Antibody substitutions at the surface of ribosomal protein bL21

The target is bL21, a protein of the bacterial large ribosomal subunit: MATYAIVKTGGKQYKVAVGDLVKVEKIEGAPGTAVDLSPVLVVNGAELTADADKLAKVSVSAEVVEQTKGPKIRIHKFKNKTGYHKRQGHRQPLTVLKVTGIK

The starting binder is an antibody Fv: VH: EVQLVQSGAEVKKPGASVKVSCKASGYTFTGDDHHWVRQAPGQGLEWIGGIHIGLGATKYRQKFQGRVTMTADTSTSTVYMELSSLRSEDTAVYYCARGKKISLSPFGKSEDPVWGQGTLVTVSS VL: DVQVTQSPSSLSASVGDRVTITCRSSQSLSFGSGTNFLSWYLHKPGKAPQLLIYEASNRASGVPDRFSGSGSGTDFTLTISSLQPEDFATYYCMQELTFIRTFGQGTKVEIK

Computed backbone of the complex, before any changes:
């Protein structure tokens, strides 16, 4: 019987189980920092918990593993009539979390 | 009241081992990072290693690798540090600490680090 | 491992003085949008270390506003704007860029 949760952070949802590595939108915190995640659903075998009052009693814990960057994306500036295109690289700040508990 | 309470002072002979306990109260003992730091007489603070409770994952400073073991007992909310093959230079006050906690849950609370009171370990012949 | 070095190793000052302590890291402690993974601690004999500043510039809960942190990258400063008698202590910077932490050598502040 596997336990997992759906957590919401940075406007996105993630399916997590204990031991998972998850890349999320940047969260402030040094590597090793404990992070308590916000569950919107917990599944334990056949049991689903989605009720807000019951979810308030659920702890979904993770640790910050590293602060990193996402895939390089190209920023293309469309400026008026110059016709000049300038290539710029950008990578989203991301945080790698390791899920340490769902209880 | 968030607290870490450490075991009492110990006197050991060179070559022996010591196991220091650190009992947590006032917070949920899951998913937290716990660290051990020592201060030898006349010296600064020195990080020894740490443990993440949920997975039992540990990391140690290289100079202690092979001599230190950190464990946790969730049923008693206690972390342990065992240091073996003791030498006189291991004489120090040993502190446990829980790292900073960040809560992204509307029902949780972010918390500053918590430190134990320290445990004097004396190694003498 | 990332090394951090403090300066000075000790200083003497009077109540009311402005005190500055510096910390230099062997590599940058910043990433992404400018978060710097450096903390400052106060340590008195017989007491546990006390967090003063985290992430280079944020005061921990209950820390008086006379304490401030600044800097980025490899160079960081702790400032005590008006030294008080209770500020006699040893101060440490600590890097948290990785799970392996490293403390500076400490700066002992003695009050005349």
């Amino acid at each position: 019987m596997a336990t997992y949760a759906i957590v919401k952070t940075g406007g996105k949802q993630y399916k997590v189980a204990v031991g998972d590595l998850v890349k999320v939108e940047k969260i402030e915190g040094a590597p090793g920092t404990a992070v308590d995640l916000s569950p919107v659903l917990v599944v334990n075998g056949a049991e689903l918990t989605a009720d807000a009052d019951k979810l308030a009693k659920v702890s979904v814990s993770a640790e910050v593993v590293e602060q990193t960057k996402g895939p390089k994306i190209r920023i293309h500036k469309f400026k008026n009539k110059t016709g000049y295109h300038k290539r710029q690289g950008h990578r989203q700040p991301l945080t790698v979390l390791k899920v340490t508990g769902i209880k | 009241e968030v607290q870490l309470v450490q075991s009492g002072a110990e006197v050991k002979k060179p070559g022996a081992s010591v196991k220091v306990s650190c009992k947590a109260s006032g917070y949920t003992f899951t998913g937290d990072d716990h660290h051990w730091v020592r201060q030898a007489p006349g010296q600064g603070l020195e990080w020894i290693g740490g443990i993440h409770i949920g997975l039992g994952a540990t990391k140690y400073r290289q100079k202690f690798q092979g001599r230190v073991t950190m464990t946790a007992d969730t049923s008693t909310s206690t972390v342990y540090m065992e240091l073996s093959s003791l030498r006189s230079e291991d004489t120090a006050v040993y502190y446990c600490a829980r790292g900073k906690k960040i809560s992204l849950s509307p029902f949780g609370k972010s918390e500053d680090p918590v430190w134990g009171q320290g445990t004097l370990v004396t190694v003498s012949s | 491992d990332v090394q951090v070095t403090q300066s000075p190793s000790s200083l003497s000052a009077s109540v009311g003085d402005r005190v500055t302590i510096t910390c230099r890291s062997s590599q940058s402690l910043s990433f992404g949008s400018g978060t710097n993974f450096l903390s400052w601690y106060l340590h008195k004999p017989g007491k546990a270390p006390q967090l003063l500043i985290y992430e280079a510039s944020n005061r921990a809960s209950g820390v008086p506003d006379r304490f401030s942190g600044s800097g980025s990258g490899t160079d960081f400063t702790l400032t005590i704007s008006s030294l008080q008698p209770e500020d006699f202590a040893t101060y440490y910077c600590m890097q948290e860029l990785t799970f392996i932490r490293t403390f500076g050598q400490g700066t002992k502040v003695e009050i005349k």

The site centres on a target loop, Lys26 to Pro31, and the following strand, Gly32 to Leu37. The antibody's CDR-H3 lies along that strand, making backbone hydrogen bonds, while the light chain covers the loop and nearby target Gln67. CDR-H2 reaches target Glu63 and Lys98.

Antibody residues are marked heavy or light and numbered sequentially along each chain. However plausible they look, all the structures and binding effects here are computed, not measured. Each variant is built from and compared with the reference, the best design so far.

Does heavy I102N compromise binding?

Prediction: Yes, severely. Heavy Ile102 rests against target Thr33 while its backbone hydrogen-bonds to target Ala34 and Asp36. With asparagine, the complex cannot be modelled reliably. Asparagine has the same backbone groups, so the loss suggests that the strand pairing needs support from a hydrophobic, strand-favoring side chain.

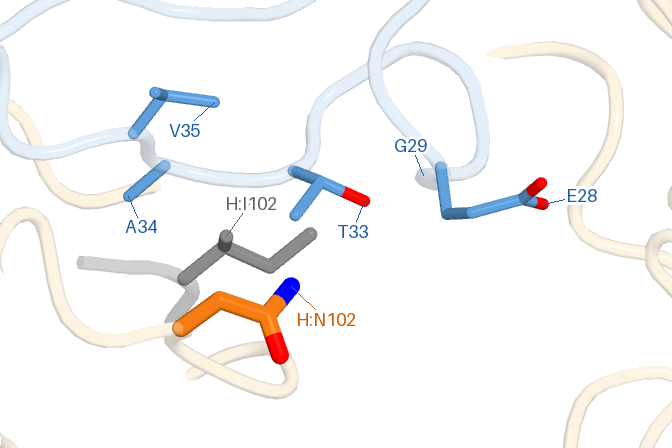
Heavy I102N overlaid on the reference pose near target Thr33 and Ala34, with the old side chain gray, the new one orange and target residues blue. Only one of the repeated predictions is pictured each time, with dashes for its possible hydrogen bonds; the description keeps to bonds found in a majority of the models.

Are light F31N and F37V together positive, negative or null for affinity?

Prediction: Strongly negative, most likely. Light Phe31 lies against target Gln67, Thr68 and Lys69, and light Phe37 covers target Gly29, Ala30 and Gln67. The variant has no dependable binding pose. Smaller side chains probably leave this surface uncovered, though the pair cannot show which ring matters more.

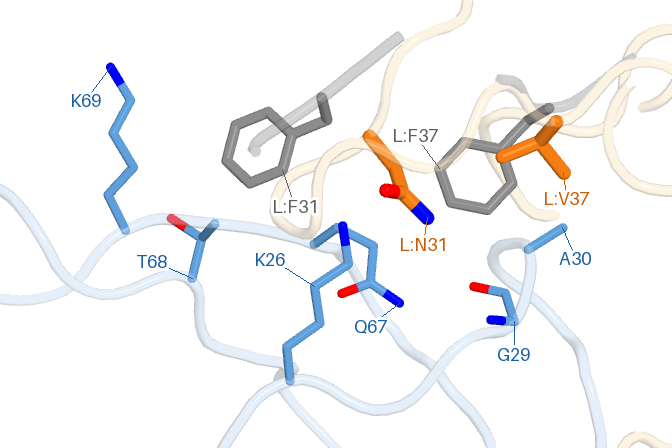
Light F31N and F37V overlaid on the reference pose, with target Gly29, Ala30 and Gln67 to Lys69.

How does light S33Y compare with the reference in affinity?

Prediction: It falls short. Light Ser33 hydrogen-bonds to target Lys26. Tyrosine also has a hydroxyl, but carries it much farther from the backbone, perhaps too far to keep that bond. Its actual placement is uncertain.

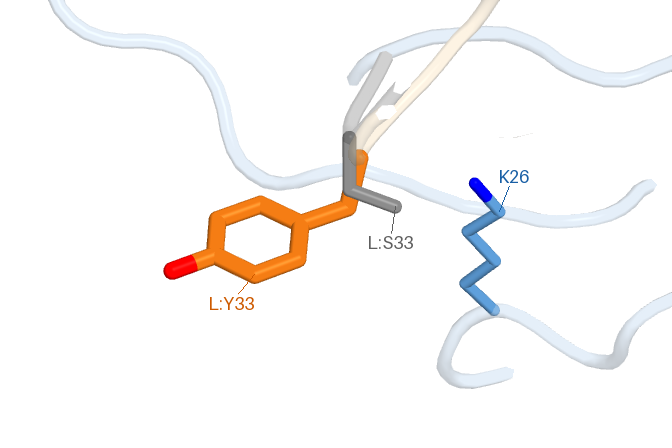
Light S33Y beside target Lys26.

Does heavy G31S weaken binding?

Prediction: Yes, it does. Heavy Gly31 only grazes target Ala34, Ala62 and Thr100, and the serine variant yields no trustworthy structure. The contacts do not explain the loss, although glycine may allow a loop shape that serine resists.

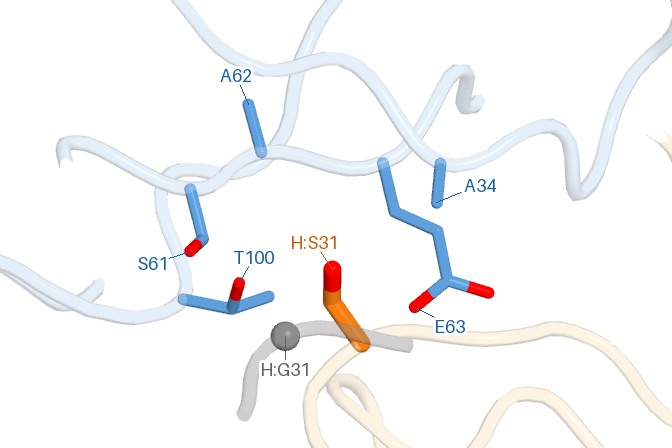
Heavy G31S near target Ala34, Ala62 and Thr100.

How does heavy G54R with light F37Y rate for affinity: positive, negative or null?

Prediction: Negative, most likely. Heavy Gly54 sits at the edge of contact with target Thr100, and light Phe37 lies on the target loop. One substitution adds a long, positive side chain and the other a hydroxyl. Neither can be placed with confidence, and either could be responsible.

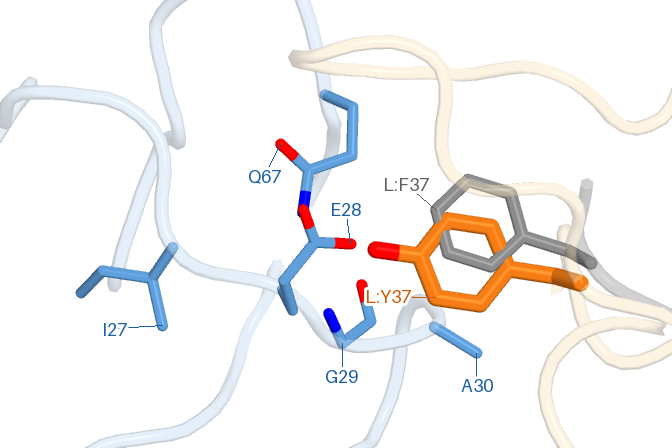
Light F37Y overlaid on the reference pose, with target Gly29, Ala30 and Gln67.

How does the affinity of heavy S103R measure up to the reference?

Prediction: It is lower. Heavy Ser103 hydrogen-bonds to target Asp36. Arginine could in principle form a salt bridge there, but no convincing pose emerges. Its length may be awkward so close to the paired strands.

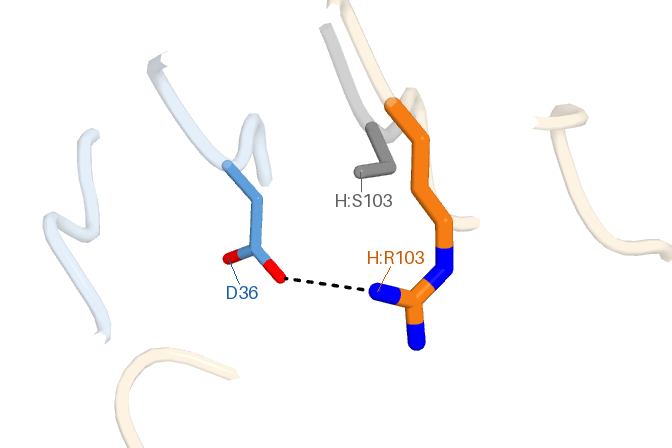
Heavy S103R beside target Asp36.

Do heavy G54D and light T35V together compromise binding?

Prediction: Yes, binding suffers. Light Thr35 hydrogen-bonds to target Lys26 and Glu28, and valine keeps its shape but lacks its hydroxyl. Aspartate meanwhile puts a negative charge on CDR-H2, which faces target Glu63. Either could hurt, and the modelled complex is too uncertain to separate them.

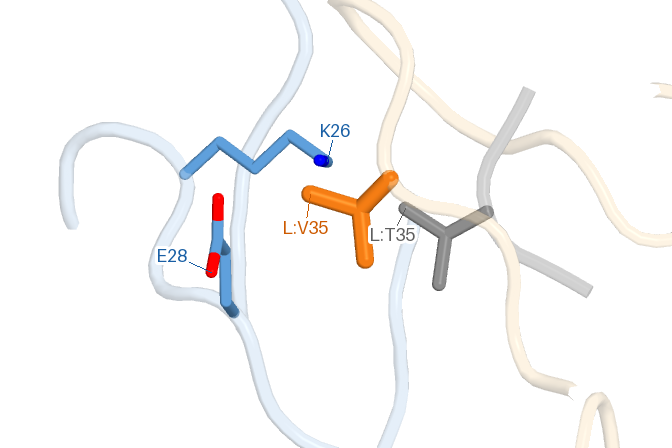
Light T35V with target Lys26 and Glu28.

Is heavy D33A positive, negative or null for affinity?

Prediction: Positive, most likely. Heavy Asp33 sits against target Gly32. Alanine keeps that contact and adds a backbone hydrogen bond to the same residue. Elsewhere, light Phe99 gains contact with target Pro31, while heavy Ser103 loses its bond to target Asp36. A small, neutral side chain probably lets the target strand approach without burying a charge. Heavy D33A joins the reference.

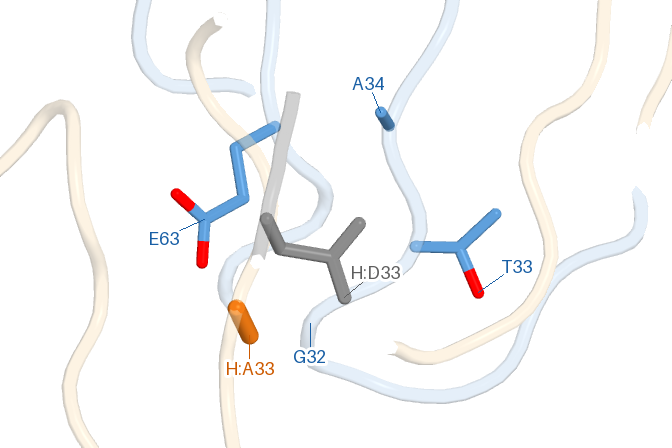
Heavy D33A with target Gly32, Thr33, Ala34 and Glu63.

How does heavy L104I compare with this new reference?

Prediction: It binds less well. Heavy Leu104 touches both Ile27 and Val35 of the target. Isoleucine keeps the first contact and the backbone bond to target Asp36, but loses target Val35. The two side chains are the same size, so the branch position seems to determine whether this hydrophobic patch is fully covered.

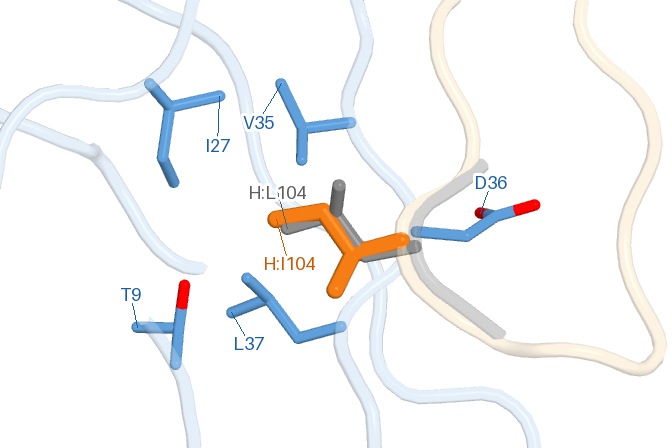
Heavy L104I with target Ile27, Val35 and Asp36.

Is binding compromised by heavy I102F with heavy S103D?

Prediction: Yes, badly. In the reference, heavy Ile102 pairs with the target strand and heavy Ser103 just brushes target Asp36. The variant finds no reliable pose. The ring may be too bulky beside target Thr33, the new aspartate may repel target Asp36, or both.

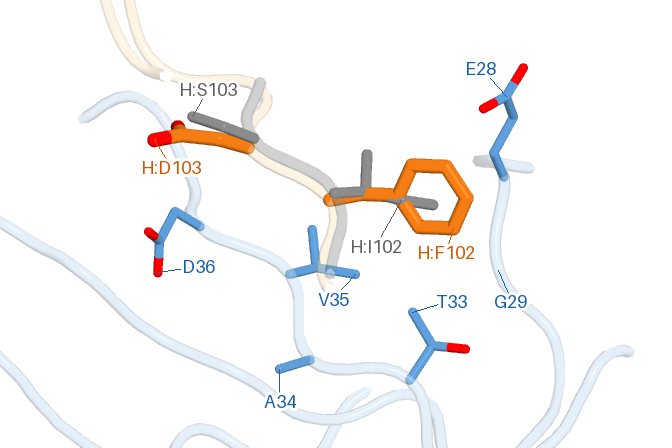
Heavy I102F and S103D along target Thr33 to Asp36.

Should heavy L104D with light G32E be rated positive, negative or null for affinity?

Prediction: Probably negative. Heavy Asp104 keeps the backbone bond to target Asp36 and adds hydrogen bonds to target Thr9 and Ser38, but gives up leucine's contacts with target Ile27 and Val35. Light Glu32 forms a salt bridge with target Lys69, where glycine hardly reaches the target. The new polar contacts apparently fail to repay the lost hydrophobic packing, although neither substitution is tested alone.

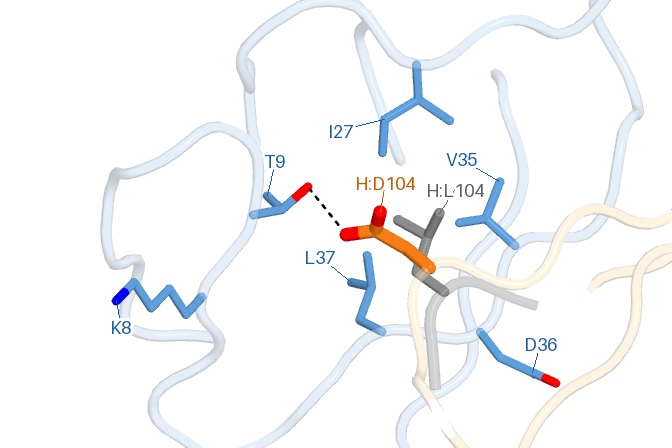
Heavy L104D with target Thr9, Ile27, Val35 and Asp36.

How does light F37Y on its own compare with the reference in affinity?

Prediction: It falls far short. Light Phe37 fits against target Gly29, Ala30 and Gln67, and one added hydroxyl leaves the binding pose uncertain. There may be neither room nor a hydrogen-bond partner for it. The earlier pair containing this substitution loses less, but against a different reference.

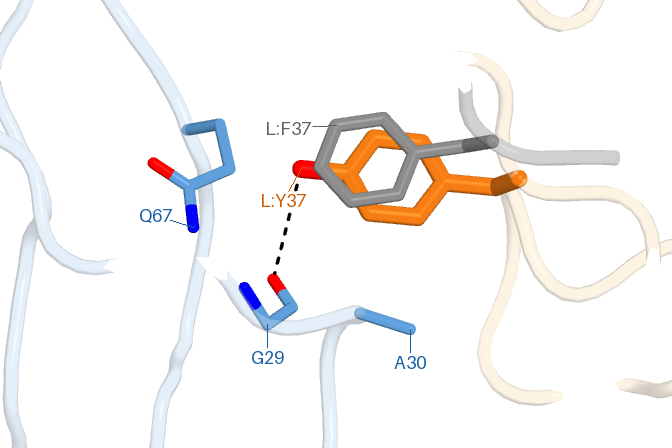
Light F37Y with target Gly29, Ala30 and Gln67.

Do light E96Q and R101Y together weaken binding?

Prediction: Yes, greatly. Light Glu96 contacts target Ala30, and light Arg101 hydrogen-bonds to the backbone of target Pro31. The variant cannot be positioned with confidence. Tyrosine may miss that backbone bond, or removing two charges may unsettle CDR-L3; the effects cannot be separated.

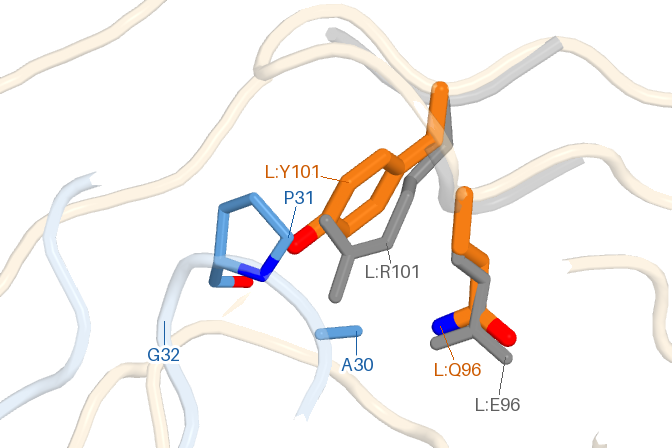
Light E96Q and R101Y overlaid on the reference pose, with target Ala30, Pro31 and Gly32.

Is the effect of light F37K on affinity positive, negative or null?

Prediction: Very negative, most likely. A flexible, charged chain replaces the flat ring on target Gly29, Ala30 and Gln67, and no credible pose results. Taken with tyrosine, this suggests a spot that needs both the shape and the nonpolar character of phenylalanine.

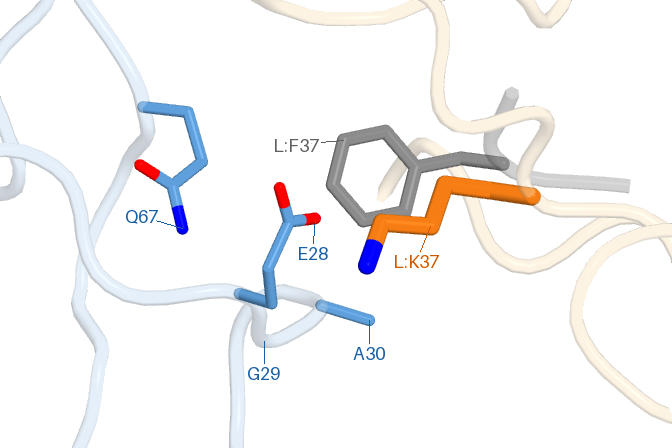
Light F37K with target Glu28 to Ala30 and Gln67.

Where does heavy D32Y stand against the reference in affinity?

Prediction: It outperforms the reference. Aspartate and tyrosine both contact target Ala34, and the gains appear in CDR-H3: heavy Lys101 and Ser103 now press against target Asp36, and heavy Ile102 reaches target Val35. The ring may help indirectly, by seating that loop along the target strand. Heavy D32Y is carried forward.

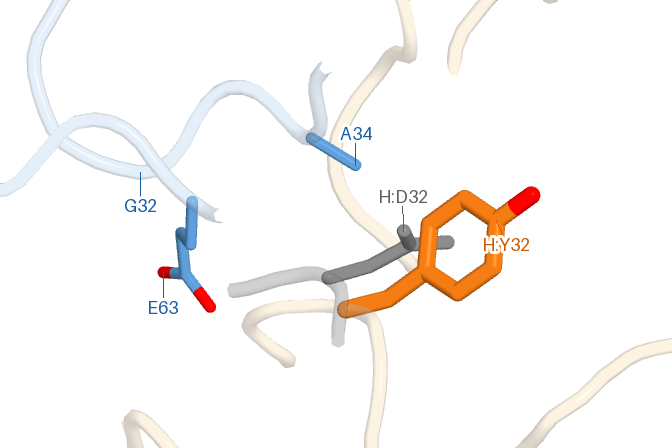
Heavy D32Y with target Gly32, Ala34 and Glu63.

Does heavy H52I compromise binding?

Prediction: Yes, by a wide margin. Heavy His52 lies against target Glu63 and hydrogen-bonds to it. The isoleucine variant has no well-defined pose. Its side chain cannot make that bond, and may leave the carboxylate partly buried without a partner.

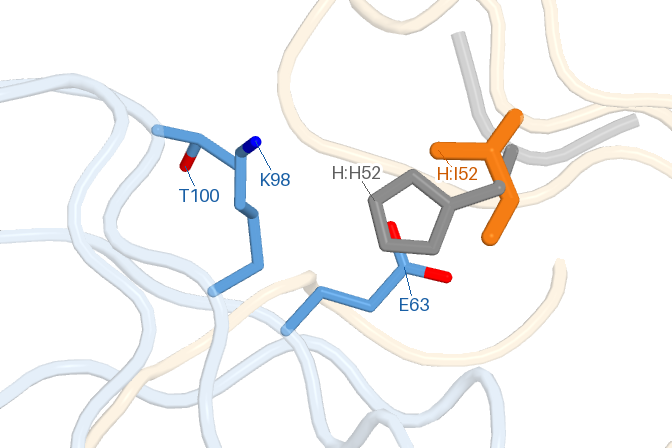
Heavy H52I overlaid on the reference pose, with target Glu63, Lys98 and Thr100.

Are heavy G54S and light G34D together positive, negative or null for affinity?

Prediction: Positive, most likely. Heavy Gly54 only skims target Lys98, as light Gly34 does target Lys26. Now heavy Ser54 hydrogen-bonds to target Glu63, and light Asp34 forms a salt bridge with target Lys26. These gains appear to outweigh the contacts lost between light Phe31 and target Lys69 and between light Thr35 and target Glu28. Both substitutions are kept, and neither can be credited alone.

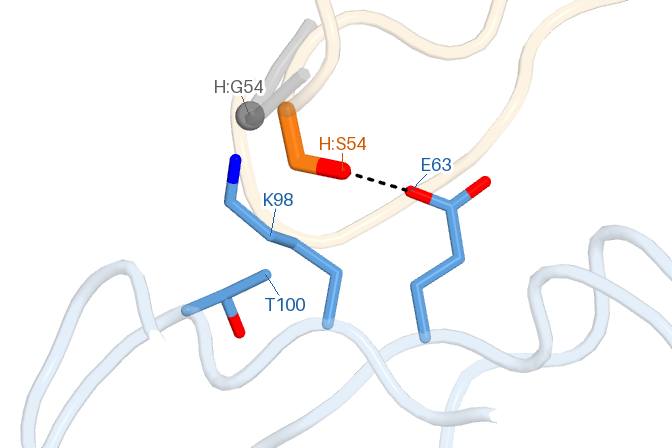
Heavy G54S with target Glu63, Lys98 and Thr100.

The best design overall carries heavy D32Y, D33A and G54S with light G34D. Its interface is modelled with confidence, and it is predicted to bind far better than the start.

Its sequence is: VH: EVQLVQSGAEVKKPGASVKVSCKASGYTFTGYAHHWVRQAPGQGLEWIGGIHISLGATKYRQKFQGRVTMTADTSTSTVYMELSSLRSEDTAVYYCARGKKISLSPFGKSEDPVWGQGTLVTVSS VL: DVQVTQSPSSLSASVGDRVTITCRSSQSLSFGSDTNFLSWYLHKPGKAPQLLIYEASNRASGVPDRFSGSGSGTDFTLTISSLQPEDFATYYCMQELTFIRTFGQGTKVEIK

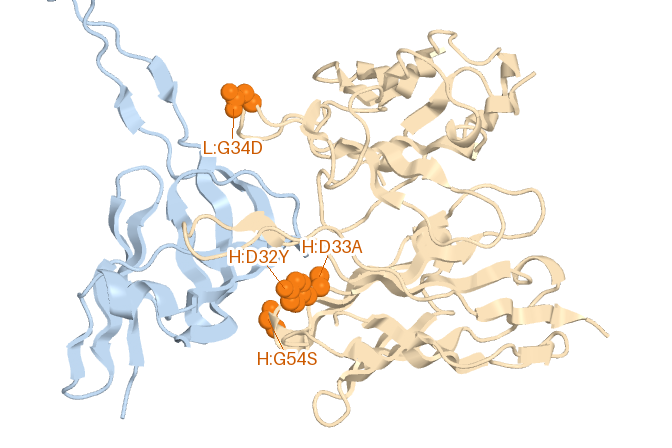
The final complex, with the target pale blue, the binder pale orange and the side chains that differ from the start as orange spheres.

So what does bL21 want from a binder? The predictions favor a CDR-H3 that pairs backbone to backbone with target Ala34 and Asp36, supported by hydrophobic side chains of particular shapes: heavy Ile102 on target Thr33 and Val35, and heavy Leu104 across target Ile27 and Val35. Alongside, they prefer tyrosine at heavy 32 and alanine at heavy 33 to aspartate at either position. Over target Gly29, Ala30 and Gln67, they favor the plain ring of light Phe37.

Around that core, they favor matched polar partners, especially heavy His52 for target Glu63. Evidence from paired substitutions also supports a small hydroxyl at heavy 54, an acid at light 34 facing target Lys26, and keeping light Phe31, Glu96 and Arg101. They argue against a hydroxyl or positive charge at light 37, bulky replacements for light Ser33 or heavy Ser103, serine in place of heavy Gly31, and trading the hydrophobic contacts of CDR-H3 for polar ones.